The target is PTS sugar transporter subunit IIB from Brachyspira: MKKILVVCRTGMGTSMLLKIKVEQIISSLNLDAEVYHDVTSAISVYNDIDILITMKDLADEFKGKFPIVIGVASINKEEIKSKILEALK

The starting antibody Fv, numbered sequentially along each chain: VH: QVQLQQSGAELMNPGASVKISCKSTGYTFNEFTMEWVKQRPGHGLEWMGEILILVGKTNHNEKFKGKAIFTADASSNTAYMELSSLTSEDSAVYYCARVDEGFDDGMQYWGQGTLVTVSA VL: DVLMTQTPLSLPVSLGDQASISCRSSQTSVDSYSDIDLEWYLQKPGQSPKLLIYKVSNRYSGVPDRVSGSGSGTDFTLKISRVEAEDLGVYYCFQIEGYTRTFGGGTKLEIK

Backbone model:
């Protein structure tokens, strides 16, 4: 089971929207994964994260700190799905 | 074009409840958060909270927990805020505002405001 | 509880002056990522607030380039290089930090 952490710089609304879209994509692809969400300042409380999903402008700061880092430009579901599929190749 | 149209002014008795509506046009309603903001006469702005419309989850400024309830009706593209146990401190203009779908791009669209006056 | 201290409370100017408005957050970040996001809003009399600046320094569409935002950590500034009549009103900063959202107390930009 993969552990996915979704983070945003600002609050619950944006992070939760992204998390919800990620969960919908995970379900539609029938992937075995658990999805968490939080703000960037809380990242250190999470252990064994396989995939970090965040905003494109933040993603470079996390490269090398997680096995897979995905940066998205918006909460557009097709963009997110495309990036998840590419990252899992 | 995005528009937020709020319900009209309300004159209320103390202890009553009031429900303010915010009707949205020009976008896919349930893909956004709706923010609620209070402004008492002669005072600054106060953030009250938000609703993530897709799933109905809410986030409140602690000051307004128990005072304000946020709901939404996707079939009518309308968000609601209900204020309970009204007092004179609830007399204010209340705004709805929509955060853009881009991350952290601010409250770009605002309703015109709804004046609530609580009489003695 | 986070406080946003906005100074000055009133800023009288002559048209053409430079104006500078400050916001300071009582909250501090403990990691290397910038966790405080700051927005600036202008409210003219009888109108809804309007977004000017998001993510500290990005101008919203239609905002003239004489209006700029800057800052980092807990200290943020809005500058207007040459004040015009359309710039008059009450300015609010708005902090988004984690799950907390807080307006500053406001700064009234007005003619001397």
């Amino acid at each position: 089971m993969k552990k996915i952490l979704v983070v945003c710089r600002t609050g619950m609304g944006t992070s939760m929207l992204l998390k919800i879209k990620v969960e919908q994509i995970i379900s539609s692809l029938n992937l075995d994964a658990e999805v968490y969400h939080d703000v960037t300042s809380a990242i250190s409380v999470y252990n064994d994260i396989d995939i970090l999903i965040t905003m494109k402008d933040l993603a470079d700061e996390f490269k090398g700190k997680f096995p897979i880092v995905i940066g998205v430009a918006s909460i557009n579901k097709e963009e997110i799905k495309s990036k998840i599929l590419e990252a899992l190749k | 074009q995005v528009q937020l149209q709020q319900s009209g002014a309300e004159l209320m008795n103390p202890g009553a409840s009031v429900k303010i509506s915010c009707k949205s046009t020009g976008y896919t309603f349930n893909e956004f958060t709706m923010e609620w903001v209070k402004q008492r006469p002669g005072h600054g702005l106060e953030w009250m909270g938000e609703i993530l419309i897709l799933v109905g989850k809410t986030n409140h400024n602690e000051k307004f927990k128990g005072k304000a309830i946020f709901t939404a009706d996707a079939s009518s593209n309308t968000a609601y805020m209900e204020l309970s146990s009204l007092t004179s401190e609830d007399s204010a203009v209340y705004y709805c505002a929509r955060v853009d779908e881009g991350f952290d791009d601010g409250m770009q669209y605002w309703g015109q405001g709804t004046l609530v006056t609580v009489s003695a | 509880d986070v406080l946003m201290t906005q100074t000055p409370l009133s800023l009288p100017v002559s048209l053409g002056d430079q104006a500078s408005i400050s916001c300071r957050s009582s909250q501090t970040s403990v990691d290397s990522y910038s966790d405080i996001d700051l927005e600036w809003y202008l409210q003219k009399p009888g109108q809804s607030p309007k977004l000017l600046i998001y993510k500290v320094s990005n101008r919203y569409s239609g905002v003239p380039d004489r209006v700029s935002g800057s800052g980092s950590g807990t200290d943020f500034t809005l500058k207007i290089s040459r004040v015009e009549a359309e710039d008059l009103g009450v300015y609010y900063c708005f902090q988004i930090e984690g799950y907390t959202r807080t307006f500053g107390g406001g700064t009234k930009l007005e003619i001397k």

All structures and binding effects here come from computation, not measurement.

## Mutant 1

What happens with heavy-chain N59S/F103Y and light-chain I96A? N59 rests on target M12, F103 on target T14, M55, S74 and I75, and I96 on target T10.

Predicted affinity is lower, so the starting design remains the baseline. No reliable pose emerges to show which substitution is responsible.

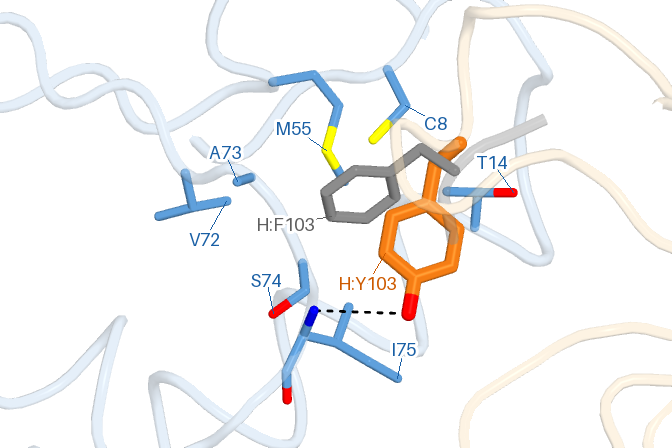
Heavy-chain F103Y, with the old side chain gray, the new one orange, and target residues including T14, M55 and I75 blue. Dashes in these pictures mark polar contacts in a single prediction; the text counts only contacts that most of the models share.

## Mutant 2

Heavy-chain E50 only grazes target M12. What does reversing its charge with E50K do?

The substitution is computed to be unfavorable. Its pose is uncertain, so contacts offer no explanation, though lysine's positive charge or extra length may fit poorly here.

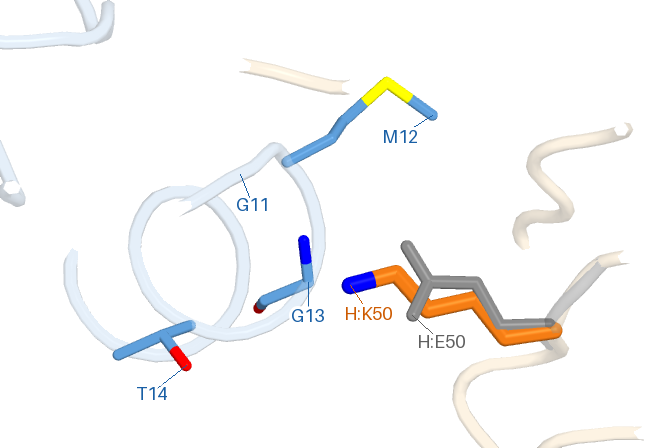
Heavy-chain E50K, overlaid on the earlier pose, near target G11, M12 and G13.

## Mutant 3

How does heavy-chain F32G fare with light-chain S34I/R101F? F32 has no stable target contact, S34 brushes target R9, and R101 skims target G11 and M12.

Predicted affinity is essentially unchanged, and the baseline stays. Light-chain I34 settles against target R9, T40 and L58, while light-chain F101 meets target T10 as light-chain I96 leaves it. Gains and costs may cancel.

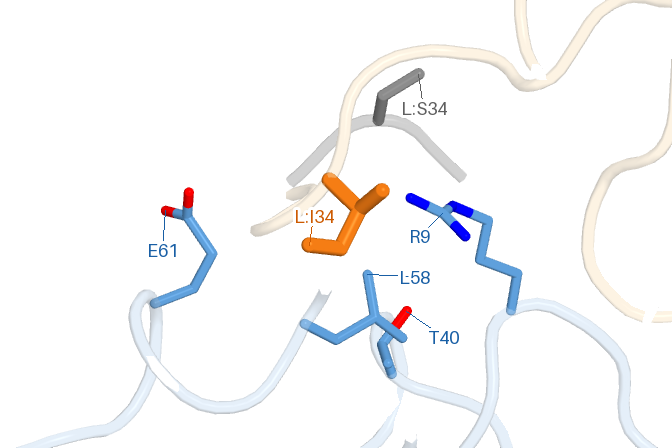
Light-chain S34I beside target R9, T40 and L58.

## Mutant 4

Light-chain D35 scarcely reaches target R9. What comes of D35I?

This is computed to be favorable, and D35I enters the baseline. The isoleucine packs against target R9, T40 and L58, whose methylene and methyl groups probably suit a nonpolar partner better than a carboxylate. Light-chain K55 also gains a salt bridge to target D57, although light-chain Y33 loses its hydrogen bond to target K65.

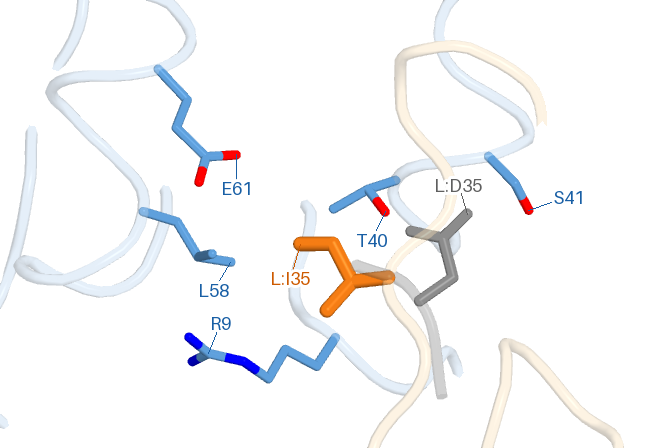
Light-chain D35I among target R9, T40 and L58.

## Mutant 5

What about heavy-chain E31D/E101R with light-chain S34L? E31 touches target L17 and forms a salt bridge with target K21. E101 lies against target G13 and L17 and hydrogen-bonds to the backbone and side chain of target T14. S34 grazes target T40 and S41.

The mutant has lower predicted affinity. The salt bridge and those hydrogen bonds disappear. Aspartate is probably too short, and arginine cannot replace glutamate as a hydrogen-bond acceptor, though neither effect is isolated.

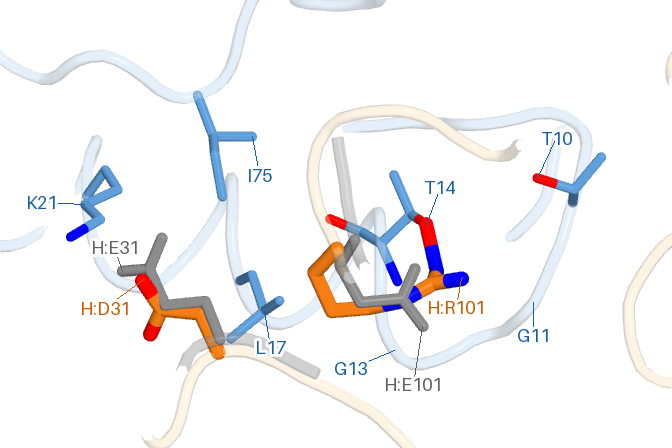
Heavy-chain E31D/E101R with target T14, L17 and K21.

## Mutant 6

Heavy-chain L52 contacts target G13, M16 and L17, while light-chain K55 pairs with target D57 near the like charge of target R9. How do heavy-chain L52M and light-chain K55L compare?

Together they are computed to be unfavorable. The methionine misses target M16, and the new leucine touches target R9 and D57 without a salt bridge. These losses may outweigh any relief from charge repulsion.

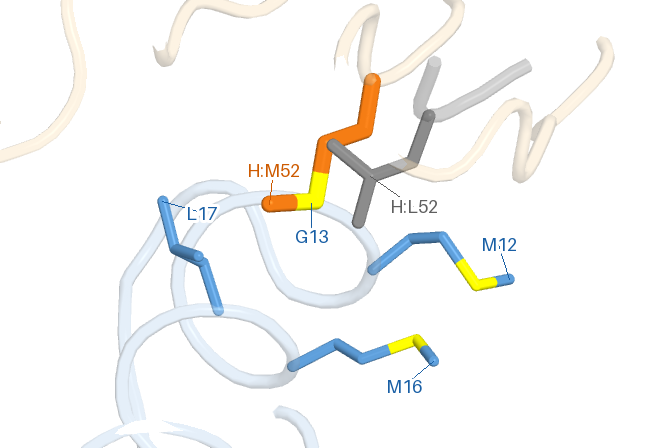
Heavy-chain L52M near target G13, M16 and L17.

## Mutant 7

What follows from heavy-chain F29S and light-chain D31N/Y33N? F29 makes no lasting target contact, and D31 brushes target S41. Y33 lies against target T40, I43 and F62, with a hydrogen bond from its backbone to that threonine.

Predicted affinity is higher, and all three join the baseline. Light-chain N31 hydrogen-bonds to the backbone of target S41, while light-chain N33 keeps the backbone bond and adds one to target K65. Asparagine's ability to both donate and accept hydrogen bonds may suit this polar patch, but the credit belongs to the set.

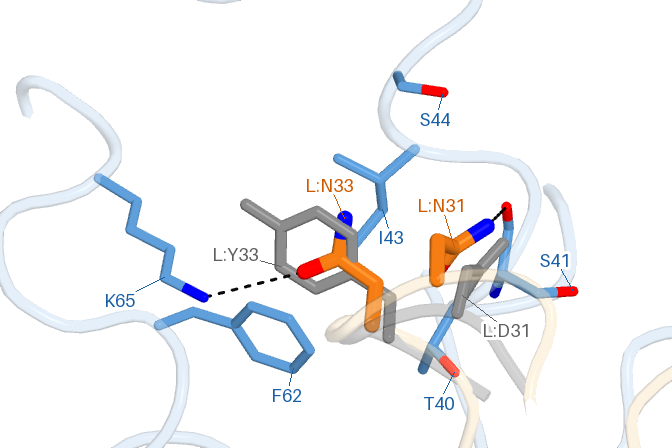
Light-chain D31N/Y33N with target T40, S41, F62 and K65.

## Mutant 8

How does heavy-chain I51R/N59Q/F103W do? I51 skims target M12, N59 rests on it, and F103 now contacts target M55 and S74.

The combination is computed to be unfavorable. The tryptophan additionally reaches target C8, T14, L18 and I75, the glutamine stays on target M12, and the arginine finds no stable partner. The broader contact does not explain the decline; arginine might disturb the antibody's own packing.

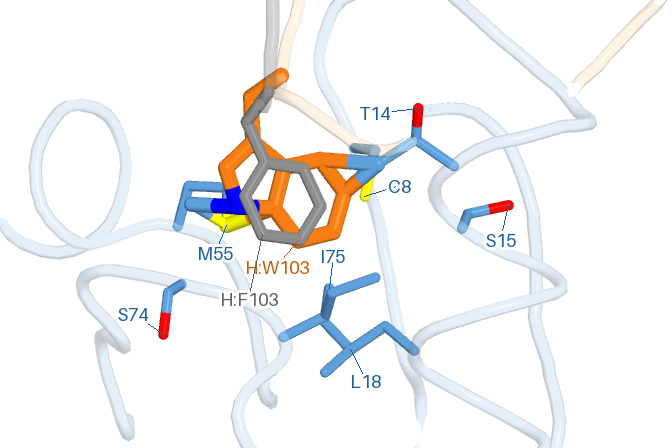
Heavy-chain F103W among target C8, T14, L18 and M55.

## Mutant 9

Heavy-chain N59 touches target M12, while light-chain Y99 contacts target G11 and V39 and hydrogen-bonds to target D38. What do heavy-chain N59Y and light-chain Y99M bring?

Lower predicted affinity results. Both new side chains meet target M12, but methionine has no hydroxyl for target D38, and heavy-chain E50 and L52 lose their packing on target M12. Either change could contribute.

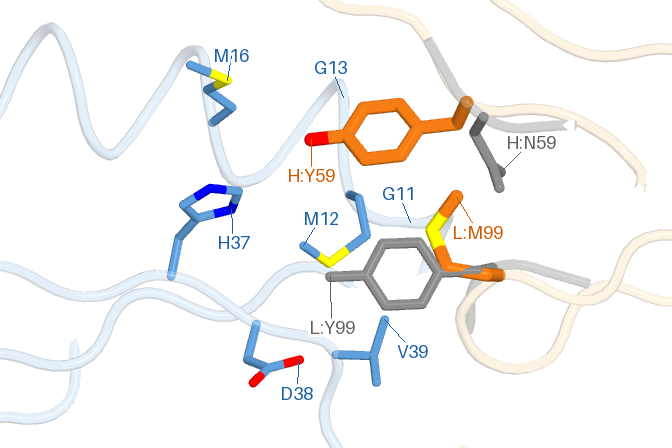
Light-chain Y99M and heavy-chain N59Y near target M12, D38 and V39.

## Mutant 10

Heavy-chain I53 has no persistent target contact. Does I53L matter?

Predicted affinity stays about level, and the baseline is retained. Leucine likewise makes no stable contact. Light-chain N33 loses its hydrogen bond to target K65, suggesting that this bond contributes little.

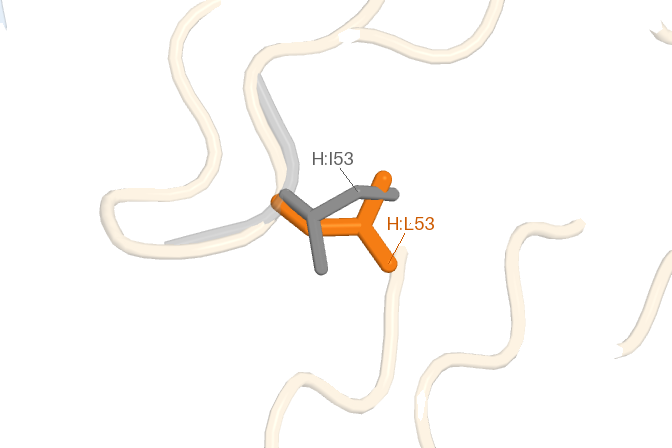
Heavy-chain I53L, with no target residue close enough to draw.

## Mutant 11

What is the effect of heavy-chain F103G/G106I? F103 leans on target M55 and S74, whereas G106 has no regular target partner.

The pair is computed to be favorable and becomes part of the baseline. Neither new residue holds a target contact, so contacts do not account for the gain. Moving glycine and bulk within CDR-H3 may let that loop adopt a more suitable shape.

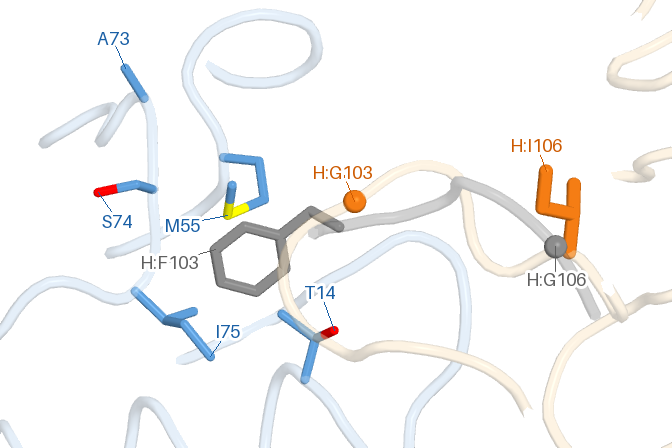
Heavy-chain F103G/G106I with target T14, M55 and S74.

## Mutant 12

Heavy-chain E50 now packs against target M12, and light-chain S34 lightly touches target T40 and S41. What happens with heavy-chain E50W and light-chain S34Y?

Predicted affinity is far lower. The complex cannot be placed reliably; crowding by either aromatic ring is plausible but unconfirmed.

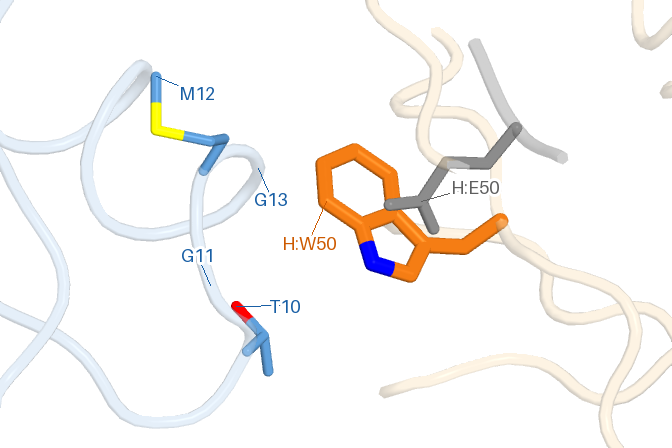
Heavy-chain E50W near target T10, G11, M12 and G13.

## Mutant 13

How do heavy-chain I51L and light-chain I35S fare? I51 has no stable target contact, while I35 sits against target R9, T40 and L58.

They are computed to be strongly unfavorable. The serine only brushes target R9 and E61, and hydrogen bonds vanish between light-chain N33 and target T40 and between light-chain Y99 and target D38. Given mutant 4, lost isoleucine packing is the likely cause, although heavy-chain I51L may contribute.

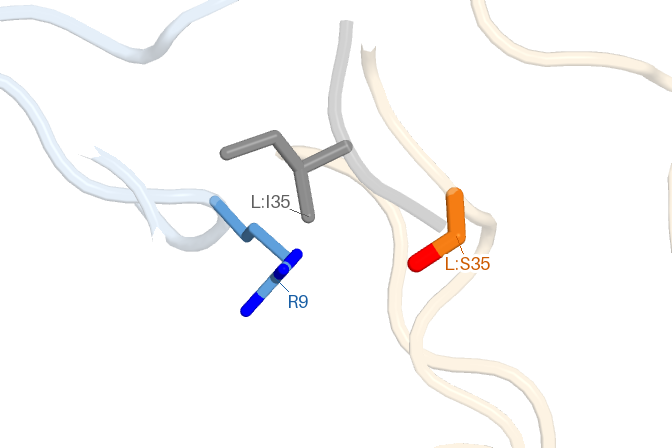
Light-chain I35S near target R9, with the old binder overlaid on the new pose.

## Mutant 14

What comes of heavy-chain L52G/V55L with light-chain Y99N? L52 covers target G13, M16 and L17, and V55 touches target M16. Y99 contacts target M12 and V39 and hydrogen-bonds to target D38.

Predicted affinity falls sharply, and no dependable pose is found. Glycine and asparagine probably give up much of the leucine's and tyrosine's packing, but the individual effects cannot be separated.

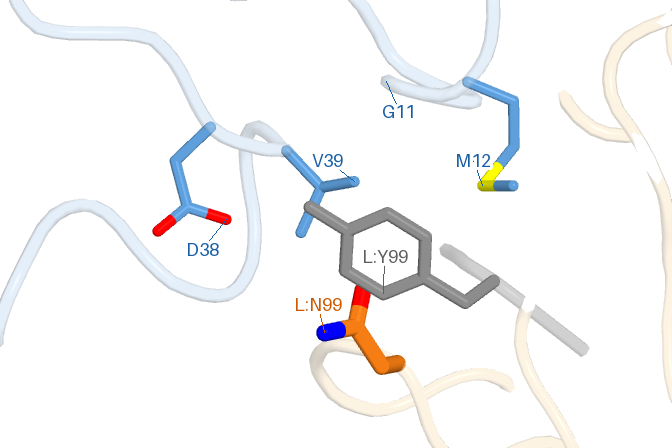
Light-chain Y99N beside target M12, D38 and V39.

## Mutant 15

Heavy-chain T58 makes only glancing contact with target M12. What does T58I do?

It is computed to be unfavorable. Isoleucine touches that methionine just as faintly, while heavy-chain V55 loses its packing against target M16. The cost may therefore be indirect, through a shift in CDR-H2.

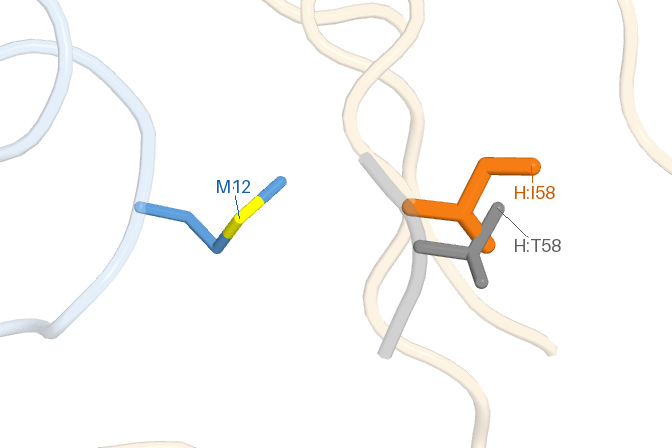
Heavy-chain T58I near target M12.

## Mutant 16

What about heavy-chain L52V/E101N with light-chain D37Y? L52 contacts target G13, M16 and L17, E101 hydrogen-bonds to target T14, and D37 forms a salt bridge with target R9.

Predicted affinity is lower than the baseline's. Valine trades target M16 and L17 for M12, asparagine keeps the packing but loses the hydrogen bonds, and tyrosine meets target R9 and T10 without pairing charges. Shorter reach and lost negative charge may both matter.

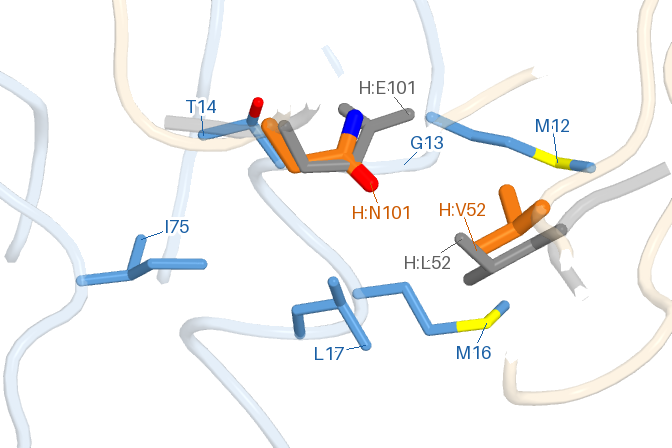
Heavy-chain L52V/E101N with target M12, T14, M16 and L17.

## Mutant 17

How does heavy-chain E31Y/L52V/K57N compare? E31 pairs with target K21 and touches target L17 and I75. L52 rests on target G13, M16 and L17, and K57 on target M12 and M16.

This set is computed to be highly unfavorable. Tyrosine replaces the salt bridge with a hydrogen bond, valine again misses target M16 and L17, and asparagine lets go of target M12. Together they probably loosen the hold on the target's helix.

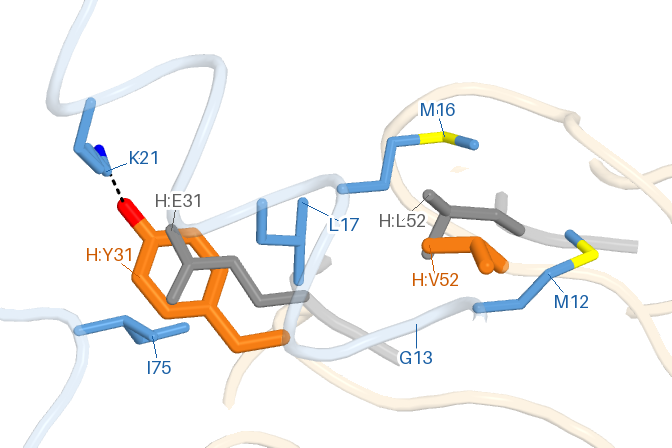
Heavy-chain E31Y/L52V near target M16, L17 and K21.

## Mutant 18

Light-chain S34 just skims target T40 and S41. What does S34Q do alone?

Predicted affinity is much lower. Glutamine finds no stable target contact, light-chain N33 loses its backbone bond to target T40, and light-chain I35 comes away from target T40 and L58. Serine may help position these neighbors. Leucine and tyrosine here also appear in unfavorable mutants, while isoleucine appears in a neutral one made before light-chain D35I.

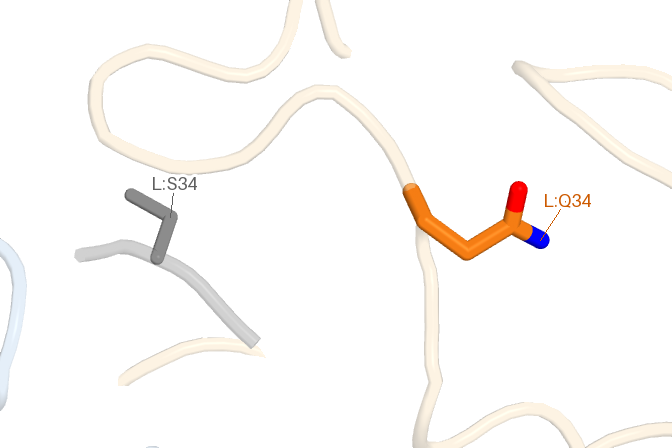
Light-chain S34Q, with the old binder overlaid on the new pose and no target residue near enough to draw.

## What the predictions favor

The best design is mutant 11, carrying heavy-chain F29S/F103G/G106I and light-chain D31N/Y33N/D35I: VH: QVQLQQSGAELMNPGASVKISCKSTGYTSNEFTMEWVKQRPGHGLEWMGEILILVGKTNHNEKFKGKAIFTADASSNTAYMELSSLTSEDSAVYYCARVDEGGDDIMQYWGQGTLVTVSA VL: DVLMTQTPLSLPVSLGDQASISCRSSQTSVNSNSIIDLEWYLQKPGQSPKLLIYKVSNRYSGVPDRVSGSGSGTDFTLKISRVEAEDLGVYYCFQIEGYTRTFGGGTKLEIK

Its predicted affinity is far higher than the starting design's, and its interface is modelled with moderate confidence.

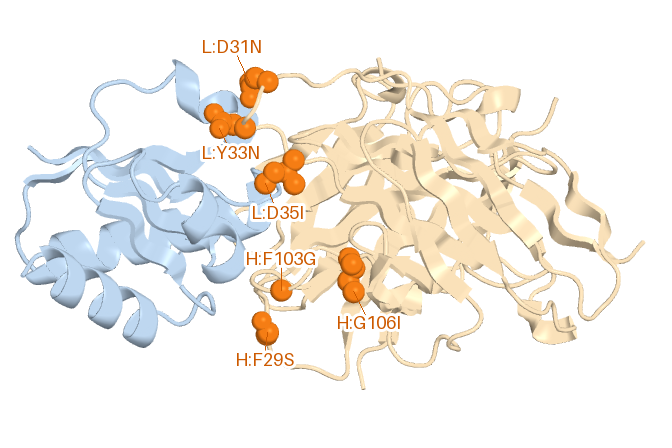
The final complex, with the target pale blue, the binder pale orange and side chains that differ from the start as orange spheres.

The clearest predicted preference is for nonpolar isoleucine at light-chain 35, against target R9, T40 and L58, with a small serine beside it at 34. Evidence from combined substitutions supports light-chain asparagines at 31 and 33 for hydrogen bonds around target T40 and S41, and light-chain Y99 for target D38 and V39.

Along the target helix, the predictions favor leucine at heavy-chain 52 against target M16 and L17, and long acidic side chains at heavy-chain 31 and 101 for target K21 and T14, respectively. Light-chain D37 and K55 supply opposite charges for target R9 and D57. These preferences also rest on combined substitutions.

The predictions discourage shortening those side chains or breaking their charge pairs, as well as lysine or tryptophan at heavy-chain 50 and isoleucine at heavy-chain 58. An aromatic ring at heavy-chain 103 appears dispensable, and more contact alone does not ensure higher predicted affinity.